Side-chain substitutions in a minibinder against a rubrerythrin domain

The starting design is a three-helix minibinder of 71 residues that lays its third helix along a helical face of a rubrerythrin diiron-binding domain-containing protein from Pseudomonadota. All structures and binding effects described here are computed predictions, not measurements.

Target sequence: MTDIHDAALFLAHACALEEDAANRFADLSETMKTYGNQEVAAFFGQMAKFSRMHLAEARERSGFRQIPDLKPEDFQWPDGDSPEAASMEGSHYLMTVEYALELALESEKRGLAFYAEVAKTTTDSEVRMMAEEFAAEEAEHVAQLEVWAKRYPALQG

Starting binder sequence: MTLREAIAKYRKEIKELIEKLNKHPKIKKEVEETFEKIEKKIDDPGVTADKLMLLLVLLMFLKKVIKRWLR

Backbone model:
């Protein structure tokens, strides 16, 4: 049940999604190391770092919103559970690119579903405007990743 | 649009977005350094199509991360 009508609560959920994405980038980094892509792995680790720096900055800014540090039970995810990463167990042999695209798509689709549901159900105009903006950004990312996921098999030599 | 054309588009967009990070000089510097390293790998004459695809995914997420900072 998604019952988000307050900007601080909405932004706390957005931060949780960003933190989950950072954790997925860290997982992808470890997978890349396993297949000999240490330089690419380091780059995905760096993406996780940049997200975590953003989260820290957002929490320390005064003069704007206080973003609460919610406990897991305080979140209002659409299906009642957190958008935690689904493990890609059993897919490590798919190798690097397909795994990266699948992991990225899963993460972006989860964010899109959340932001779209909030945009549809919220009664607060500020929350609706933010959710609509964030949903549009996630939809663009999903569309681009789907294009490349579809084309990647044709790129295999 | 080819893989190389997509990469070129993201490189241009990211360069423009980095210039907007003036209010966050620490992250701007680190993002610039990481972006330059990614560009060097894209331009490596020996780069494989698989690595280029991974580097494209990286550029897509780097763009997303920068836009989060600009929100």
């Amino acid at each position: 049940m998604t019952d988000i009508h307050d900007a601080a609560l909405f932004l706390a959920h957005a931060c949780a999604l960003e933190e989950d994405a950072a954790n997925r980038f860290a997982d992808l980094s470890e997978t890349m190391k396993t297949y000999g892509n240490q330089e690419v792995a380091a780059f995905f680790g760096q993406m996780a770092k940049f997200s975590r720096m953003h989260l820290a900055e957002a929490r320390e800014r005064s003069g704007f919103r206080q973003i609460p540090d919610l406990k897991p039970e305080d979140f209002q995810w659409p299906d009642g559970d957190s958008p935690e990463a689904a493990s890609m167990e059993g897919s490590h042999y798919l190798m690097t690119v397909e795994y990266a695209l699948e992991l990225a798509l899963e993460s972006e689709k989860r964010g899109l579903a959340f932001y779209a549901e909030v945009a549809k159900t919220t009664t607060d105009s500020e929350v609706r405007m933010m959710a609509e903006e964030f949903a549009a950004e996630e939809a663009e990312h999903v569309a681009q990743l789907e294009v490349w996921a579809k084309r990647y098999p044709a790129l295999q030599g | 649009m080819t893989l190389r054309e997509a990469i070129a588009k993201y490189r241009k967009e990211i360069k423009e977005l980095i210039e907007k990070l003036n209010k966050h000089p620490k992250i701007k510097k680190e993002v610039e350094e990481t972006f330059e390293k990614i560009e060097k790998k894209i331009d490596d004459p020996g780069v494989t199509a698989d690595k280029l695809m991974l580097l494209l995914v990286l550029l897509m997420f780097l763009k997303k991360v920068i836009k989060r900072w600009l929100r």

On the binder's third helix, M53, L54, V57, L58 and F61 meet a hydrophobic surface that includes the target's F43, F44, V97 and L101. Further along, binder K64, R68 and R71 pair with target glutamates. The second helix flanks the target's F43 and F50, and the first touches its W148. Each design mutates the best sequence so far, called the parent, and mutations always refer to binder positions.

The L54R variant is predicted to associate with the target about as readily as the parent. The leucine, on the third helix, touches the target's M32, V40 and V97, and arginine retains the two valines. Its long aliphatic stem may stand in for leucine in this pose. The parent is retained.

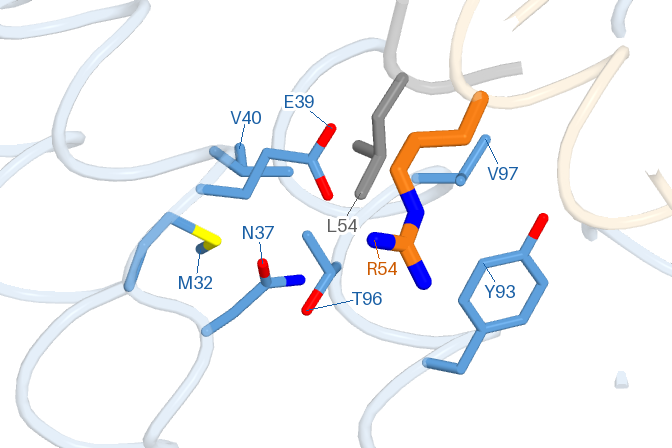
L54R near target M32, V40 and V97, with the old side chain gray, the new one orange and target residues blue. Throughout, dashed lines are the polar contacts of just the one model drawn; the discussion ignores those that don't recur across predictions.

Judged against the parent, W69L confers essentially no change in predicted binding. At the end of the third helix, tryptophan hydrogen bonds to the backbone of target F50 and lies against target M53, H54 and E57. Leucine keeps only E57, but the binder shifts and brings its L54 and V57 onto the target's F43, perhaps offsetting the loss. The mutation is not kept.

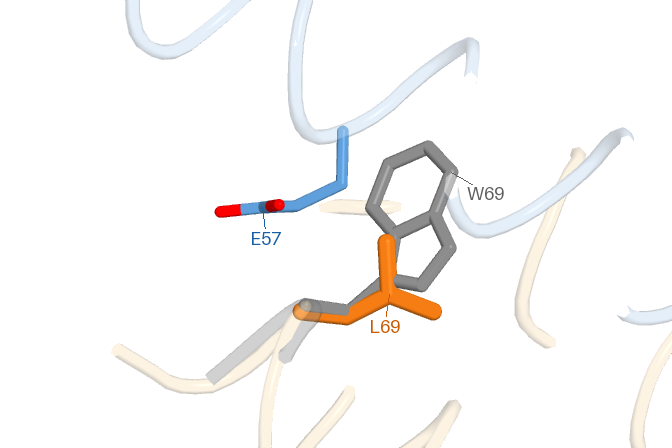
W69L beside target E57, with the old binder superimposed on the new pose.

Under the combination of I27V, V31N, L55R and R71Y, predicted binding is worse. Binder positions 27, 31 and 55 give up hydrophobic contacts with the target's F50, M53 and F43, although the new asparagine hydrogen bonds to target E57. The terminal tyrosine trades a salt bridge to target E137 for contacts with M130 and E133, and the pose moves. Lost packing is a plausible cause, but no single mutation can be blamed, and all four are discarded.

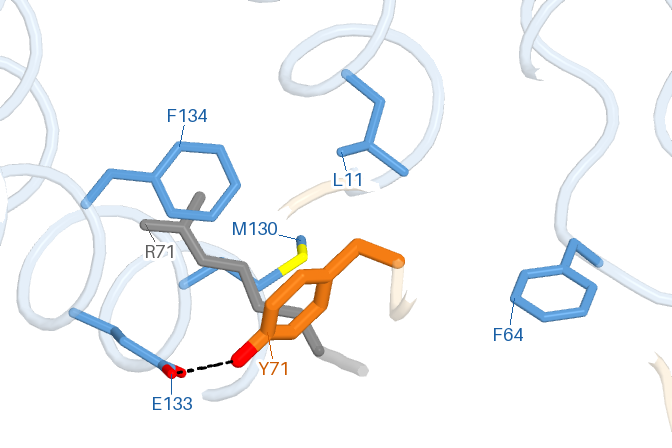
R71Y near target M130, E133 and F134, with the old binder superimposed on the new pose.

For K51Q, the predicted outcome is, in a word, better. Near the start of the third helix, lysine rests against the target's V40, whereas glutamine only grazes V40 and N37. Binder L58 also gains contact with target M47. These small changes do not clearly explain the gain, though removing a positive charge beside the hydrophobic surface may help. This design becomes the parent.

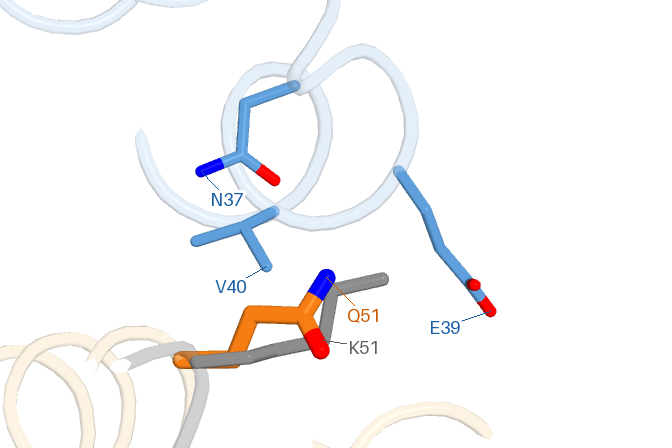
K51Q beside target N37, E39 and V40.

In the V57D variant, the modelled interaction is greatly weakened. Valine sits midway along the third helix against the target's F44 and L101, and with aspartate no reliable bound arrangement emerges. The likely reason is the cost of stripping water from a carboxylate and burying it among nonpolar groups. Valine stays.

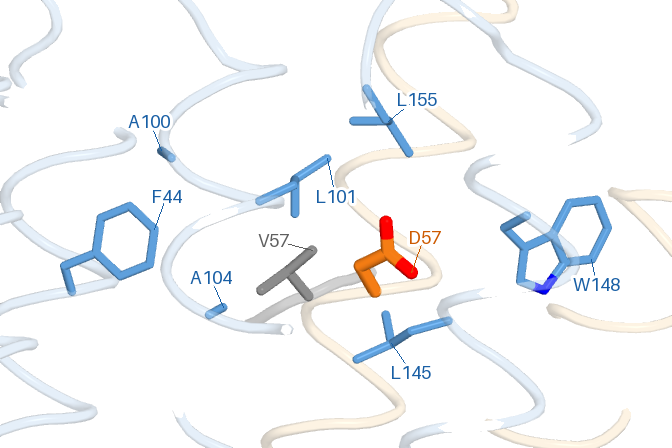
V57D among target F44, L101, A104 and L145.

The target is expected to bind the L54M variant about as readily as the parent. Methionine preserves leucine's contacts with target M32, V40 and V97 and extends to F44, T96 and A100. A flexible hydrophobic chain appears to fit here, but touching more residues brings no evident advantage, and leucine remains.

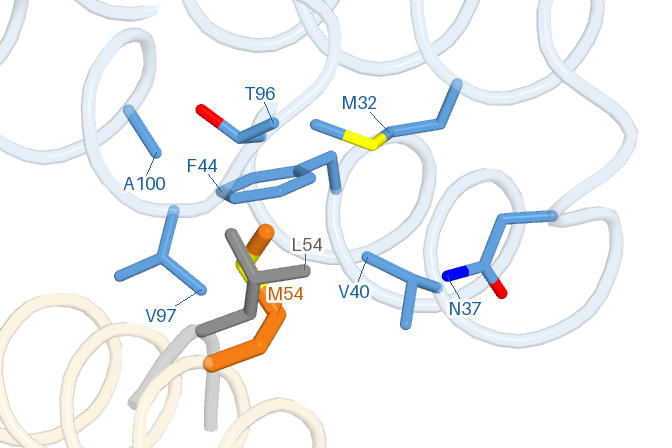
L54M among target M32, V40, F44, T96, V97 and A100.

Relative to the parent, L58N confers improved predicted binding. This third-helix leucine contacts the target's F43, F44 and M47, whereas asparagine lies against Q46 and F50 in a shifted pose. Binder Q51 now hydrogen bonds to target E39, while binder E30 loses its salt bridge to target K49 and binder K37 comes close to that same lysine. The benefit may come from the reseating of the binder more than from the amide itself. L58N is carried forward.

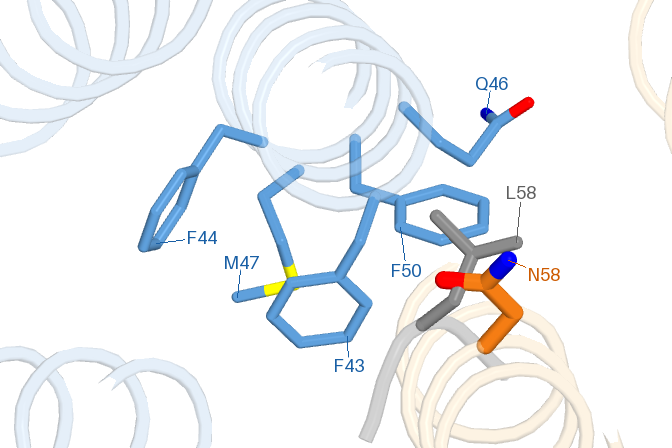
L58N near target F43, F44, Q46, M47 and F50.

With M60L, predicted binding is essentially unaffected. Methionine on the third helix lies against the target's Q144 and L145. Leucine keeps Q144, and a backbone hydrogen bond is made with target H141. Either nonpolar side chain seems adequate here, and the parent stands.

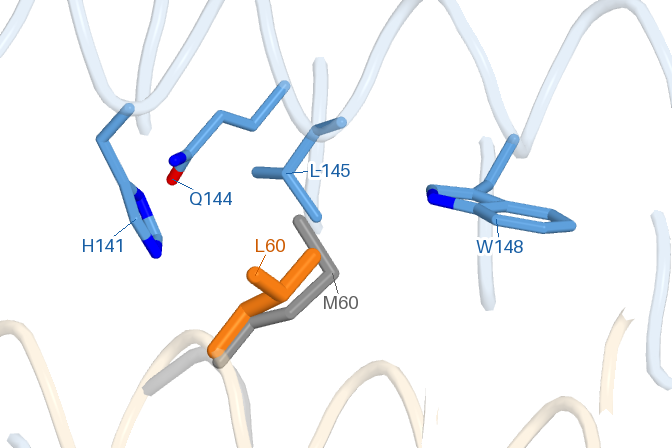
M60L near target H141, Q144, L145 and W148.

L54K is best summed up as far worse in predicted binding. In the shifted pose, leucine rests on the target's F43 and V97. Lysine keeps both and adds E39, so the contacts alone do not account for the drop. Its charge may be poorly hydrated against these nonpolar residues. Arginine was tolerated here before the shift, which suggests that the penalty depends on the pose or on the particular side chain. L54K is dropped.

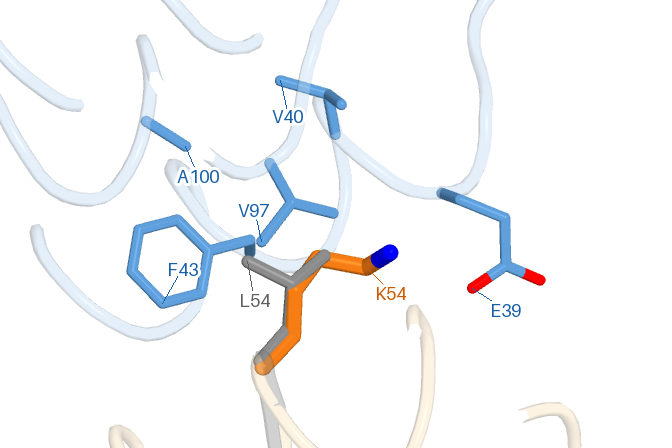
L54K near target E39, V40, F43 and V97.

In the Q51E variant, the computed interaction is preserved. Glutamate stays against the target's E39 but replaces glutamine's hydrogen bond with a pairing of like charges. The site may be exposed enough for water to screen the repulsion. Glutamine is retained.

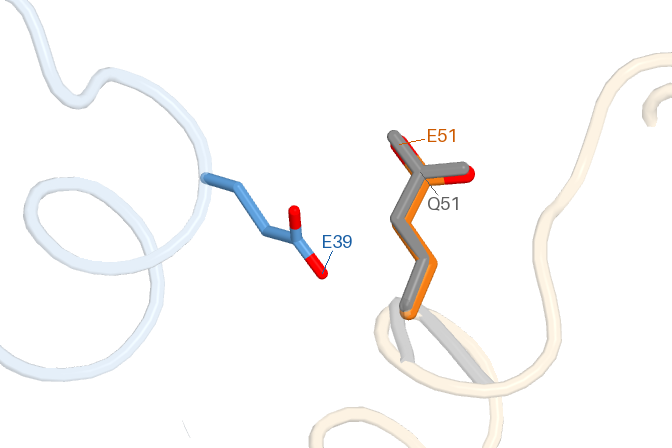
Q51E beside target E39.

The variant combining M1Q, L3I, T34S and K37E is predicted to associate more readily than the parent. At the amino terminus, the backbone hydrogen bond to target R151 persists, and position 3 moves from the target's W148 to L155. On the second helix, serine keeps threonine's contact with target F50 and adds a hydrogen bond to Q46. Glutamate also bonds to target Q46 and turns the repulsion with K49 into a salt bridge. That charge reversal is an attractive explanation, but its contribution is not isolated. All four mutations enter the parent.

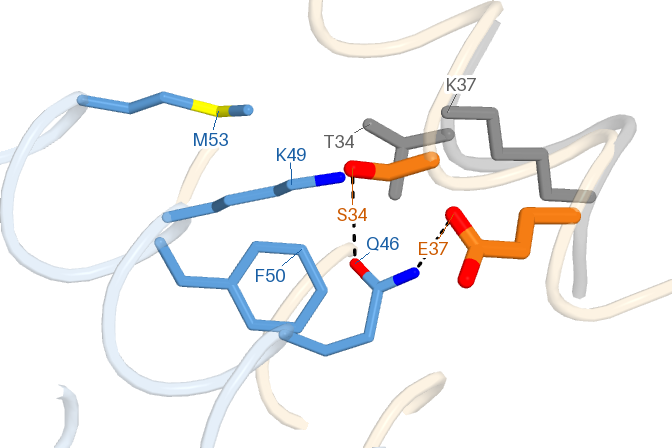
T34S and K37E near target Q46, K49 and F50.

Compared with this parent, N58M confers no appreciable change in predicted binding. Asparagine now touches the target's F43, Q46 and F50, and methionine keeps the first two while exchanging F50 for M47. Position 58 therefore seems not to require polarity, and the earlier gain may reflect the removal of leucine's branched shape. Asparagine stays.

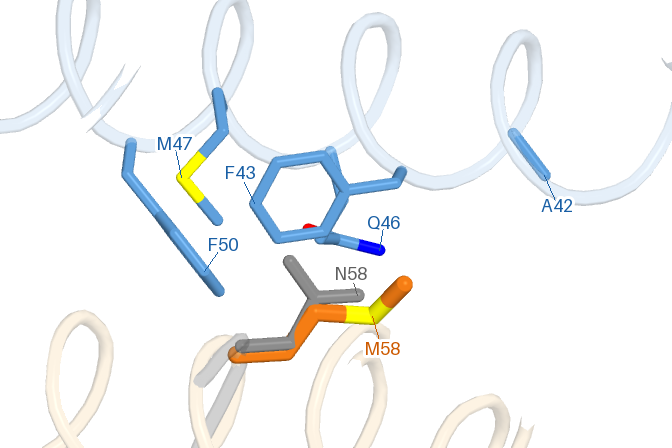
N58M near target F43, Q46, M47 and F50.

Under S34A, computed binding remains about the same. Alanine removes the second-helix hydroxyl that bonds to target Q46 and makes only glancing contact with Q46 and F50. The hydrogen bond appears dispensable, perhaps because water can satisfy the same groups. The parent is unchanged.

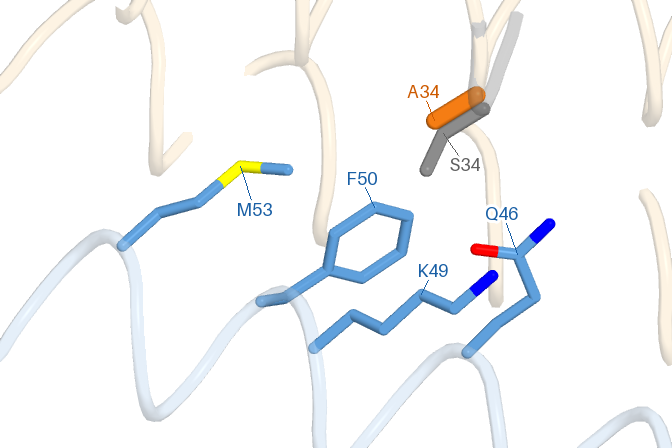
S34A near target Q46 and F50.

The predicted effect of K64Y is, in short, neutral. The third-helix lysine forms salt bridges with the target's E108 and E138 and touches H54 and H141. Tyrosine gives up the ion pairs and lies against target E140 and H141, while binder Y10 gains contact with target W148. The new packing may compensate for the lost attraction, but the mutation is not adopted.

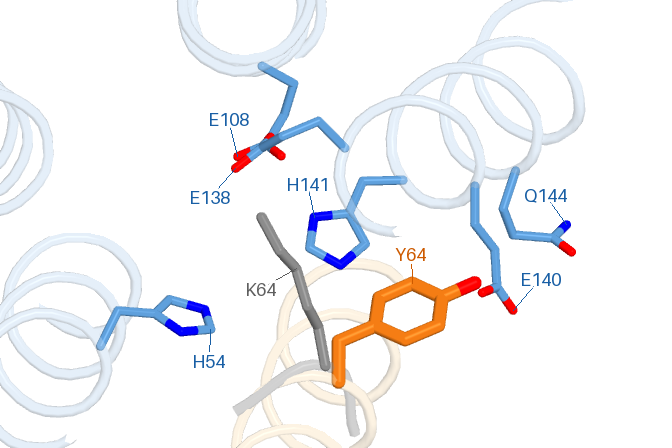
K64Y near target H54, E108, E138, E140 and H141.

In the H24R variant, the predicted interaction holds at about the parent's level. Histidine, in the loop before the second helix, scarcely reaches the target's E60, whereas arginine forms a salt bridge with it. A peripheral ion pair probably gains little over the hydration of its separate charges. Histidine remains.

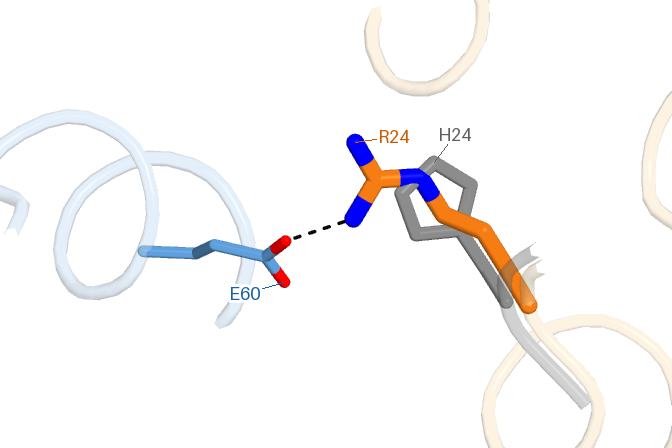
H24R beside target E60.

The E37D variant is expected to bind as readily as the parent. The shorter aspartate keeps the hydrogen bond to target Q46 but loses the salt bridge to K49. If position 37 contributed to the earlier gain, relief of repulsion or the bond to Q46 may matter more than the direct ion pair. Glutamate is kept.

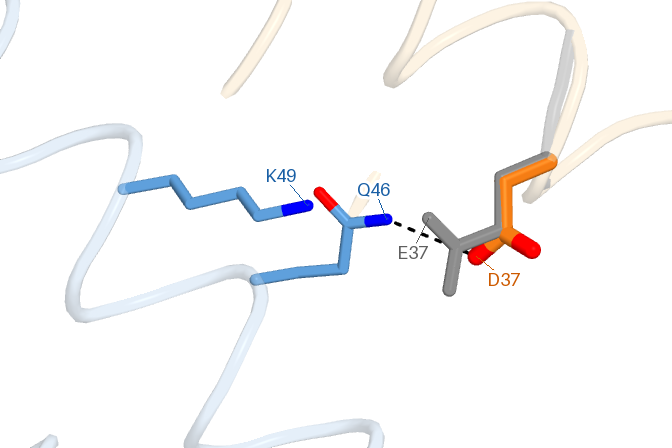
E37D near target Q46 and K49.

Set against the parent, Q51A leaves predicted binding unchanged. Alanine cannot hydrogen bond to the target's E39 and hardly reaches it. Since glutamate is also tolerated, the advantage of glutamine over the original lysine probably lies more in what was removed than in a specific bond, although that comparison was made in the earlier pose. The parent stands.

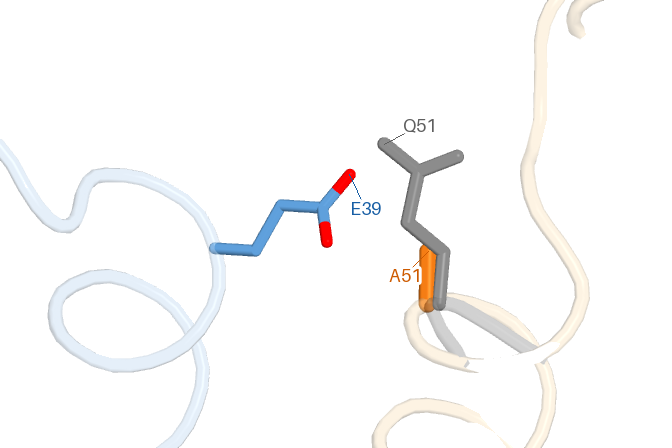
Q51A beside target E39.

With I27M, modelled binding is unaffected. Both side chains reach from the second helix to the target's M53, so the exchange seems to preserve the local hydrophobic contact. Binder R71 loses its contacts with target E57 and F134 without evident cost. Isoleucine is retained.

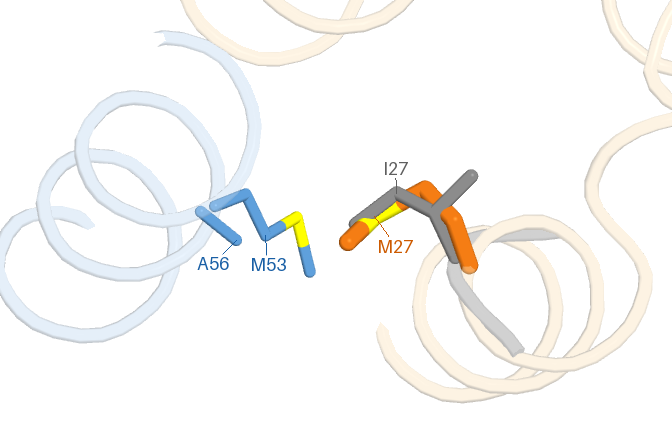
I27M near target M53 and A56.

The best design overall carries M1Q, L3I, T34S, K37E, Q51 in place of K51, and L58N. It is predicted to bind far better than the starting design, with a confidently modelled interface.

Final binder sequence: QTIREAIAKYRKEIKELIEKLNKHPKIKKEVEESFEEIEKKIDDPGVTADQLMLLLVNLMFLKKVIKRWLR

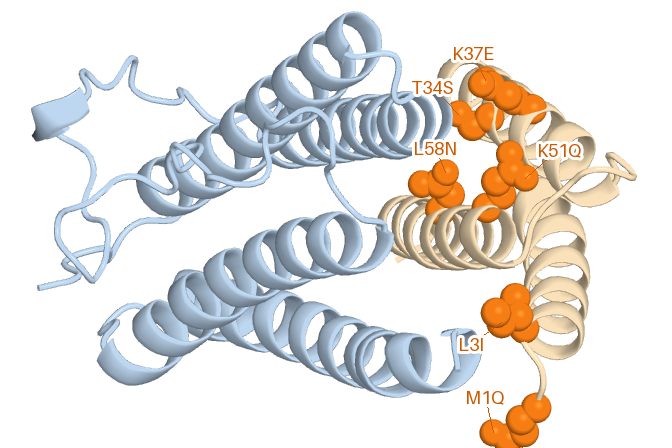
The final complex, with the target pale blue, the binder pale orange and side chains that differ from the start shown as orange spheres.

Against this target, the predictions favor a helix with a nonpolar center facing the target's F43, V97, L101 and L145. Binder V57 and L54 show the clearest sensitivity: aspartate at 57 and lysine at 54 should be avoided, and a hydrophobic residue is the safer choice at both, despite the tolerance of arginine at 54 in the earlier pose. Binder M53, L56, F61, L62 and V65 extend this surface toward the target's W148 and F50, though none was varied. Position 60 accepts methionine or leucine, and position 58 favors asparagine over leucine, with methionine matching asparagine. Stripping hydrophobic residues from positions 27, 31 and 55 together, alongside R71Y, is disfavored.

Around this center, the predictions favor replacing lysine at binder position 51, where glutamine, glutamate and alanine serve comparably. They are also consistent with a small residue at 34 and an acidic one at 37, facing the target's Q46 and K49. Basic residues at binder positions 64, 68 and 71 complement the target's acidic patch, although tyrosine can substitute at 64. Individual hydrogen bonds and salt bridges at the rim can often be added or removed with little predicted effect, so preserving the hydrophobic center takes priority.